The target is a response regulatory domain-containing protein.

Target sequence: MSLLILVVDDEPDVELLFKQQFRHDLRAGRFGMEFARSASAALKRIADSGDVTLILILSDVNMPGMSGLELVPKARSIRPDVPVIVITAYGDPDTRRRAMECGAEALLTKPIDFIALREEINSRVGRAT

Starting minibinder sequence: PVASLVEVFAVLARRGSFSLIVSFVEFIRLAPDEYYTPEEREQARRVLAAFDEFRRRFPEPLERELRAFRAGRAAR

In silico complex, binder last:
């Protein structure tokens, strides 16, 4: 079963930059990455994820339409076994509390520390294998 | 390729998306040496040089994002 990370961000260049960031892991087949440009597209993909092991959802908070905070409880309703980590410019205590109340596993602030994110991903790949 | 990443960073800067630029550039600075092939190290140097130019053109927003990045790492 293939391991999958779903990245949800409306920014059009996120896919290129993340694929460059994780190019060695993707080439080696340690996990795959897929990208959704909206929360609605992400929910559709989550519902259709039976052919892969979805190990992590990474979602930006600020998106047009449905926000990443609104996405969290809906994603958990479909796949309660899949952690959702939200990414936000707003790391204040109220924003952290709101994210946890929505059911997010964790909150990462921008700018993203990709060394820390890689550690989080590697831990989950290790658990799944 | 490096040229493609530099062009994307230019677009991001015009959109005001400085946090994403800093996210990727700081990984380049902090990644272990063994992460890069020799060709990738040369590309990384070119990306860092381009970032220095963006710092001169957009000093306040990039310095703000660099401070935020460092604060986030210190809190870990």
């Amino acid at each position: 079963m293939s391991l999958l990370i779903l990245v949800v961000d409306d920014e059009p260049d996120v896919e290129l930059l993340f694929k460059q960031q994780f190019r060695h892991d993707l080439r080696a087949g340690r996990f795959g990455m897929e990208f959704a440009r909206s929360a609605s597209a992400a929910l559709k993909r989550i519902a259709d994820s039976g052919d892969v092991t979805l190990i992590l959802i990474l979602s930006d908070v600020n998106m047009p339409g449905m926000s990443g905070l609104e996405l969290v409880p809906k994603a958990r309703s479909i796949r309660p076994d899949v952690p959702v980590i939200v990414i936000t410019a707003y790391g204040d205590p109220d924003t952290r509390r709101r994210a946890m109340e929505c059911g997010a596993e964790a909150l990462l602030t921008k700018p993203i520390d990709f060394i820390a994110l890689r550690e989080e991903i590697n831990s989950r790949v290790g658990r799944a294998t | 390729p490096v040229a493609s990443l530099v062009e994307v960073f230019a677009v991001l800067a015009r959109r005001g998306s400085f946090s994403l630029i800093v996210s990727f550039v700081e990984f380049i600075r902090l990644a272990p040496d063994e992460y890069y092939t020799p060709e990738e190290r040369e590309q990384a140097r070119r990306v860092l040089a381009a970032f220095d130019e963006f710092r001169r053109r957009f000093p306040e927003p990039l310095e703000r994002e660099l401070r935020a990045f460092r604060a986030g790492r210190a809190a870990r």

All structures and outcomes here came from computed predictions, not from measurements.

## Step 1: F69N

Phe69, in the binder's fourth helix, lay against target Pro111, Ile112 and Asp113. My read on the prediction for F69N was a probable large loss in affinity. The variant could not be placed reliably on the target, so its contacts were unknown. A small polar amide was probably a poor substitute for an aromatic ring against proline and isoleucine.

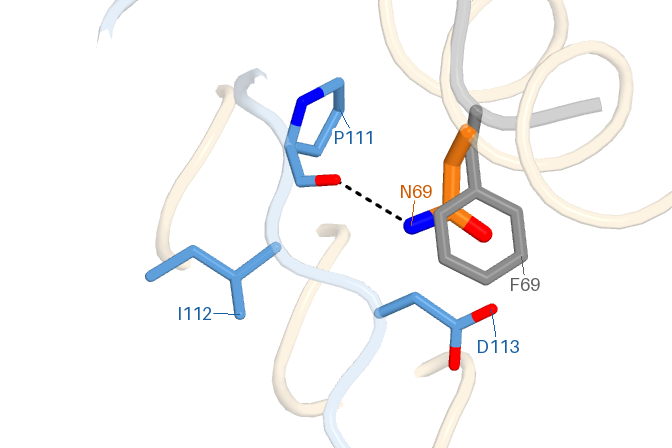
F69N is shown with target Pro111, Ile112 and Asp113, with the old side chain gray, the new one orange and target residues blue. In every panel, a dashed line is a polar contact in that particular model; some don't hold up in repeat predictions, and the text doesn't count them.

## Step 2: S23M

Ser23, in the binder's second helix, touched target Pro111, Ile112 and Phe114 and hydrogen-bonded to the Ile112 backbone. Here S23M sharply lowered predicted binding. Methionine reached the same residues but lacked the hydrogen bond, and binder Arg15 lost its salt bridge to target Glu11. Extra hydrophobic bulk apparently could not replace a well-placed hydroxyl.

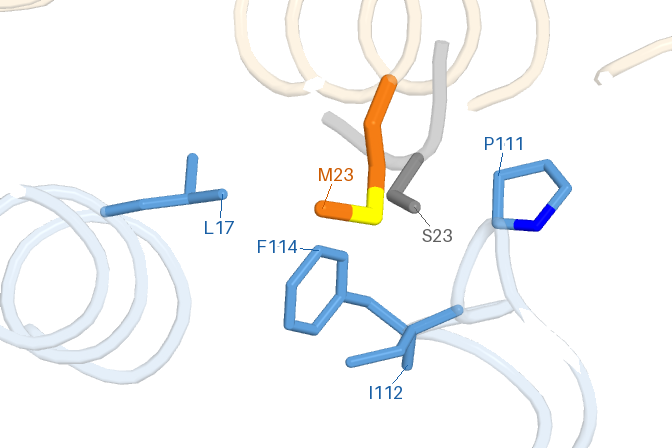
S23M is shown with target Leu17, Pro111, Ile112 and Phe114.

## Step 3: F27R

Binder Phe27, a helical turn further along, contacted target Gln21, Phe114, Ile115 and Arg118. Binding was modelled for F27R, which hurt it badly. No dependable bound arrangement emerged. A long, positively charged side chain may have been hard to accommodate beside hydrophobic residues and the like charge of target Arg118.

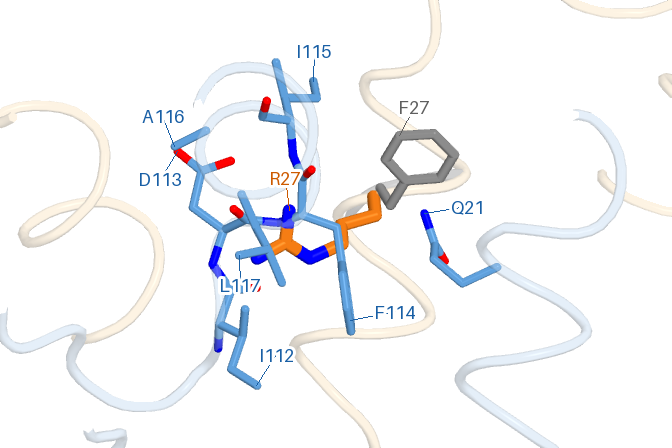
The F27R variant is laid onto the earlier design's pose, with target residues including Gln21, Phe114 and Ile115.

## Step 4: L30I

L30I swapped isomers in the binder's second helix, where Leu30 rested on target Ile115. I read the prediction as probably no real difference from the incumbent, still the starting design. Isoleucine kept the contact, and binder Ser17 gained a hydrogen bond to target Glu11. Either branching pattern seemed to suit this hydrophobic spot, and the mutation was not kept.

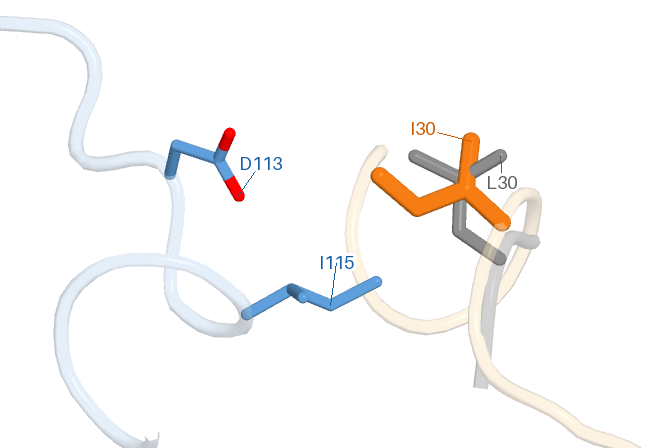
L30I is shown with target Asp113 and Ile115.

## Step 5: V22H

Val22, also in the binder's second helix, sat against target Pro111. Here V22H greatly reduced computed binding. Histidine only grazed the proline, and binder Ser19 lost contact with it as well. The larger, more polar imidazole probably fitted the nonpolar proline ring less well than compact valine had.

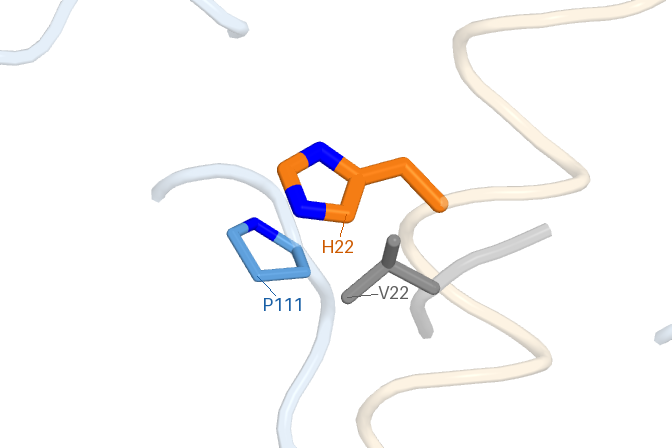
V22H is shown beside target Pro111.

## Step 6: F27S

F27S removed the binder ring that had touched target Gln21, Phe114, Ile115 and Arg118. When binding was modelled, the mutation helped, and this variant became the incumbent. Ser27 stayed against target Phe114 and hydrogen-bonded to its backbone. Elsewhere, binder Val2 reached target Gln20 and Arg23, and binder Val8 also met Gln20.

Taken with F27R, this suggested that the ring was dispensable and that its replacement mattered. A small, neutral hydrogen-bonding residue may have let the binder settle in a way that arginine could not.

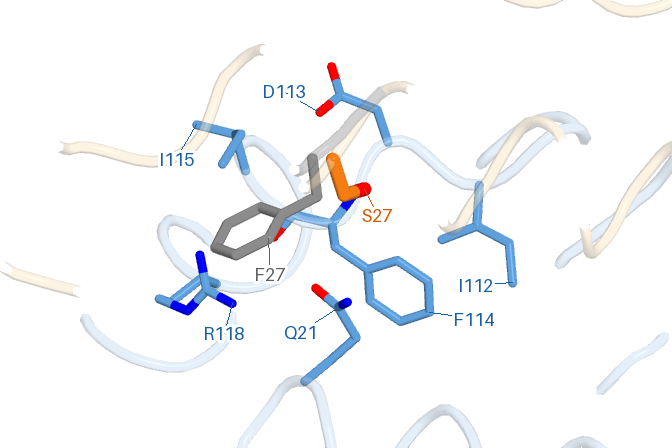
F27S is shown with target residues including Gln21, Phe114, Ile115 and Arg118.

## Step 7: S23V

In the new incumbent, Ser23 touched target Pro111 and Ile112 and still bonded to the latter's backbone. My read on S23V was a probable steep fall in predicted affinity. Valine contacted both residues and target Phe114, but its side chain could not hydrogen-bond, and binder Val22 and Glu65 came away from Pro111. Since valine is fairly small, this pointed to the missing hydroxyl as a problem shared with methionine.

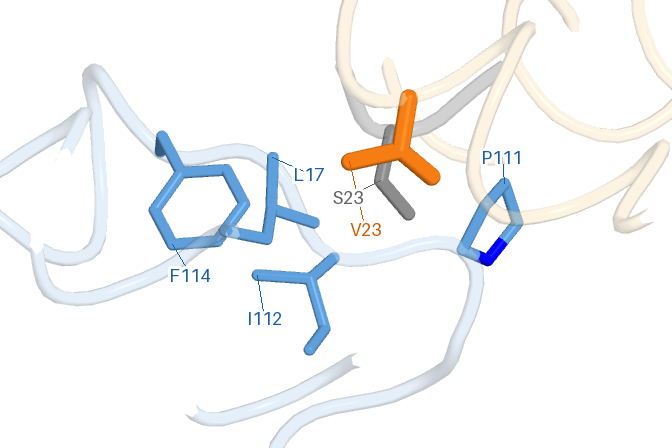
S23V is shown with target Leu17, Pro111, Ile112 and Phe114.

## Step 8: G72Q

Gly72, in the binder's fourth helix, only brushed target Thr109. Here G72Q kept predicted binding about steady and was not carried forward. Glutamine lay against Thr109 and hydrogen-bonded to it and to the backbones of target Lys110 and Pro111. However, binder Ser23 left Pro111 and binder Phe69 left target Ile112. Those losses, or the cost of stripping water from polar groups, may have cancelled the new bonds.

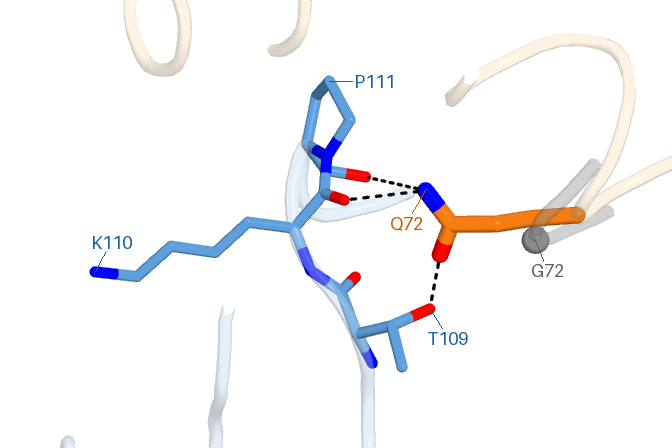
G72Q is shown with target Thr109, Lys110 and Pro111.

## Step 9: L20E

Leu20, in the binder's second helix, leaned on target Glu11 and Leu17. Binding was computed for L20E, which hurt it. Glutamate gave up both contacts and barely reached target Pro111. The likely reasons were lost hydrophobic contact with Leu17 and a negative charge introduced near the acidic Glu11.

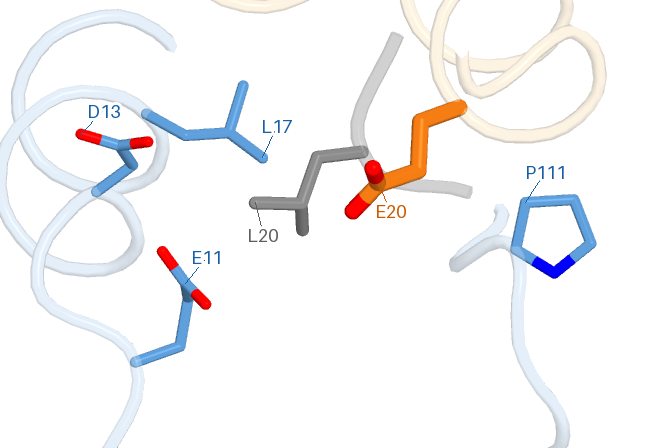
L20E is shown with target Glu11, Asp13, Leu17 and Pro111.

## Step 10: V11M

V11M lengthened a side chain in the binder's first helix that touched target Leu16. The prediction, as I read it, showed probably no real difference, so Val11 stayed. Methionine met the same leucine, with no contact changes elsewhere. The position seemed to have room for a longer nonpolar group without rewarding it.

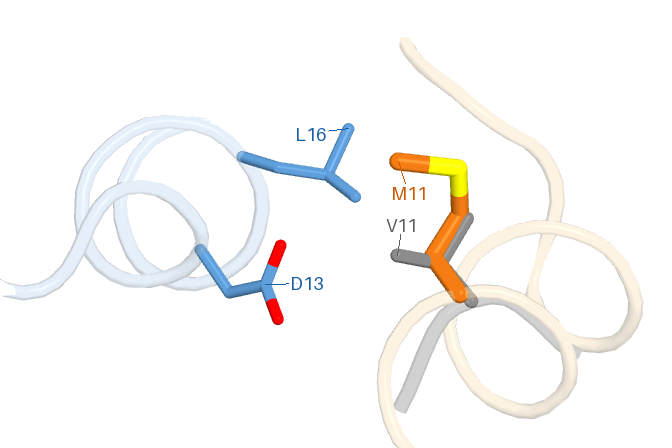
V11M is shown with target Asp13 and Leu16.

## Step 11: R73G

Arg73, in the binder's fourth helix, lay along target Asp113 and formed a salt bridge with it. Here R73G lowered expected binding by a wide margin. Glycine made no lasting target contact, and binder Val2 and Val8 lost their hold on target Gln20. Removing the charge pair was the simplest explanation, though glycine's flexibility may also have weakened the helix.

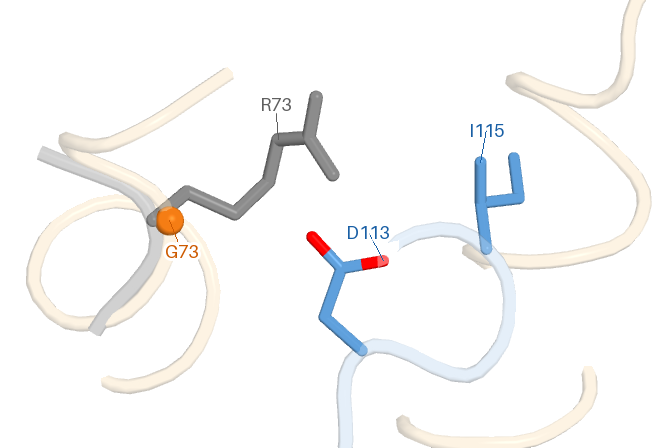
R73G is shown with target Asp113 and Ile115.

## Step 12: S23W

S23W put a bulky indole where binder Ser23 had touched target Pro111 and bonded to the backbone of target Ile112. Binding was modelled for this mutation, which hurt it severely. Tryptophan spread across target Leu17, Phe18, Lys110, Pro111, Ile112 and Phe114, yet the backbone bond vanished, and binder Val22 and Glu65 again left Pro111. Every replacement tried here added bulk and lost that bond, suggesting that a precise polar fit mattered more than broad contact.

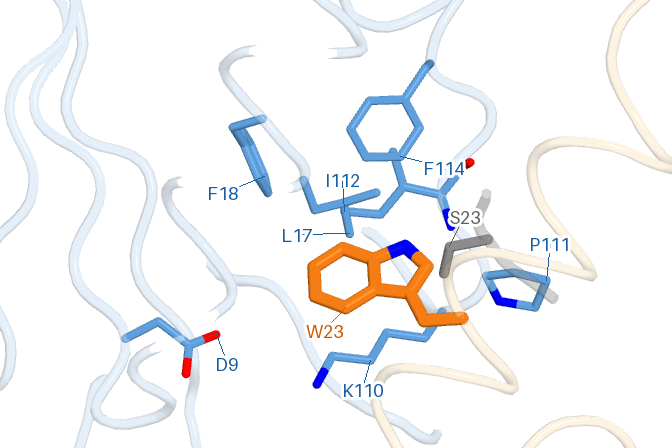
S23W is shown with target Asp9, Leu17, Phe18, Lys110, Pro111, Ile112 and Phe114.

## Step 13: V11A

V11A trimmed the binder valine that rested on target Leu16. My read was a probable loss in predicted affinity. Alanine no longer reached Leu16 and only skimmed target Asp13, while binder Val8 shifted from target Gln20 to Asp13 and Leu17. Since methionine had been tolerated, position 11 seemed to need enough nonpolar side chain to reach Leu16.

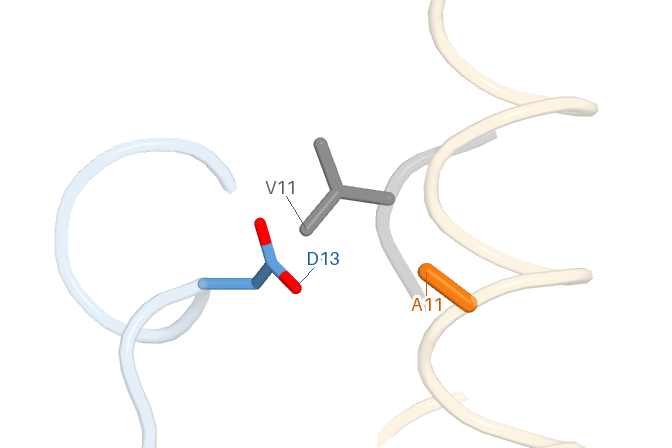
V11A is shown with target Asp13, with the old binder laid onto the new pose.

## Step 14: E26M

Glu26, in the binder's second helix, had no consistent contact with the target. Here E26M raised predicted binding and joined F27S in the incumbent. Methionine had no consistent target contact either. Binder Leu20, however, gained target Asp13 and Val14, and binder Ser27 switched its hydrogen bond from the target's Phe114 backbone to Gln21.

Direct contacts did not explain the gain. Removing a negative charge or favoring the helix may have helped indirectly.

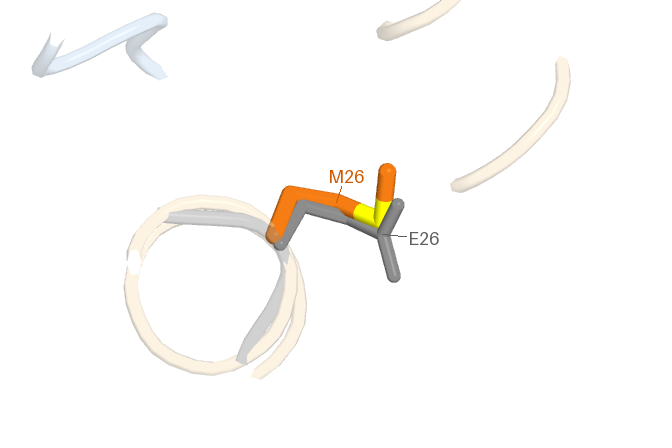
E26M is shown with no target residue close enough to be drawn.

## Step 15: Y35Q

Tyr35, in a binder loop, lay against target His24. Binding was computed for Y35Q, which neither clearly helped nor hurt, and the incumbent stood. Glutamine made only glancing contact with target Arg23 and His24, so the aromatic contact had probably contributed little.

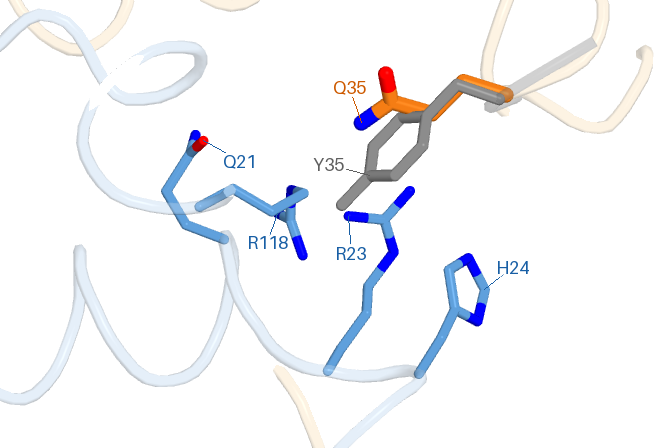
Y35Q is shown with target Gln21, Arg23, His24 and Arg118.

## Step 16: A68R

Ala68, in the binder's fourth helix, scarcely touched target Lys110 and Pro111. My read on A68R was probably no real change in predicted affinity, and alanine was retained. Arginine extended toward target Ala89 and Tyr90 as well, but all its contacts were faint. Its added reach apparently found no firm partner.

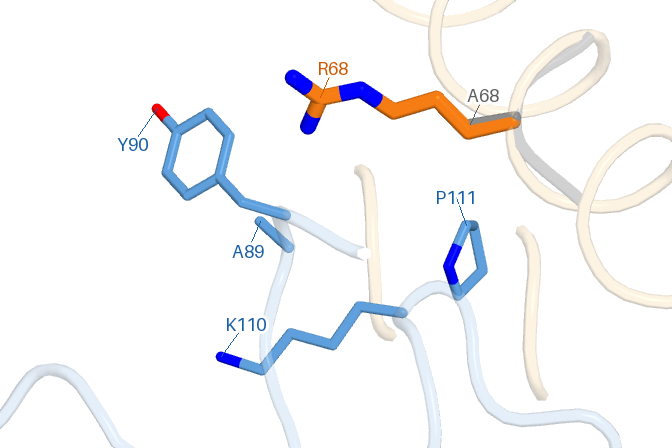
A68R is shown with target Ala89, Tyr90, Lys110 and Pro111.

## The final design

The best design carried F27S/E26M. It was predicted to bind far better than the starting design, and its interface was modelled with confidence.

Final sequence: PVASLVEVFAVLARRGSFSLIVSFVMSIRLAPDEYYTPEEREQARRVLAAFDEFRRRFPEPLERELRAFRAGRAAR

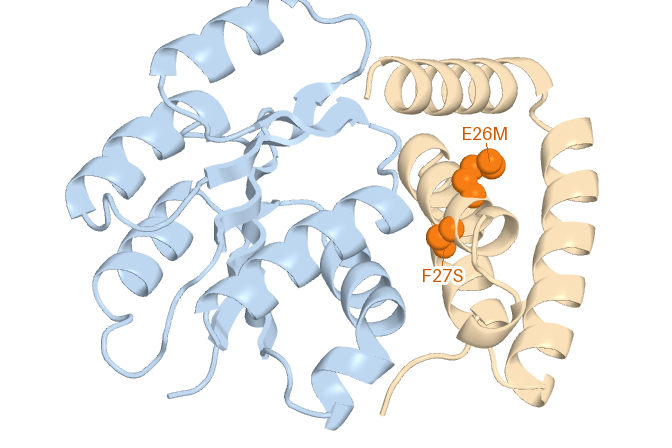
The whole final complex is shown with the target pale blue, the binder pale orange and the side chains changed by F27S/E26M as orange spheres.

## What this target wants

The predictions favored a close fit to the target stretch from Pro111 to Phe114. On the binder, that meant a compact nonpolar Val22 against Pro111, a small Ser23 bonded to the Ile112 backbone, an aromatic Phe69 over the same loop and a positive Arg73 paired with Asp113. Small, neutral serine was preferred at binder position 27, and methionine outperformed glutamate at 26 without steadily touching the target.

Along the target helix bearing Leu16 and Leu17, the predictions favored hydrophobic binder residues: leucine at 20, and valine or methionine at 11. Leucine or isoleucine at binder position 30 served about equally against target Ile115, and the mutations tried at 35, 68 and 72 made little difference.

The binder changes to avoid, by these predictions, were larger residues that sacrificed the Ser23 hydrogen bond, histidine at 22, arginine at 27, glutamate at 20, alanine at 11, and removal of the Phe69 ring or the Arg73 side chain. Added contacts alone did not reliably improve predicted binding, especially when they displaced existing ones.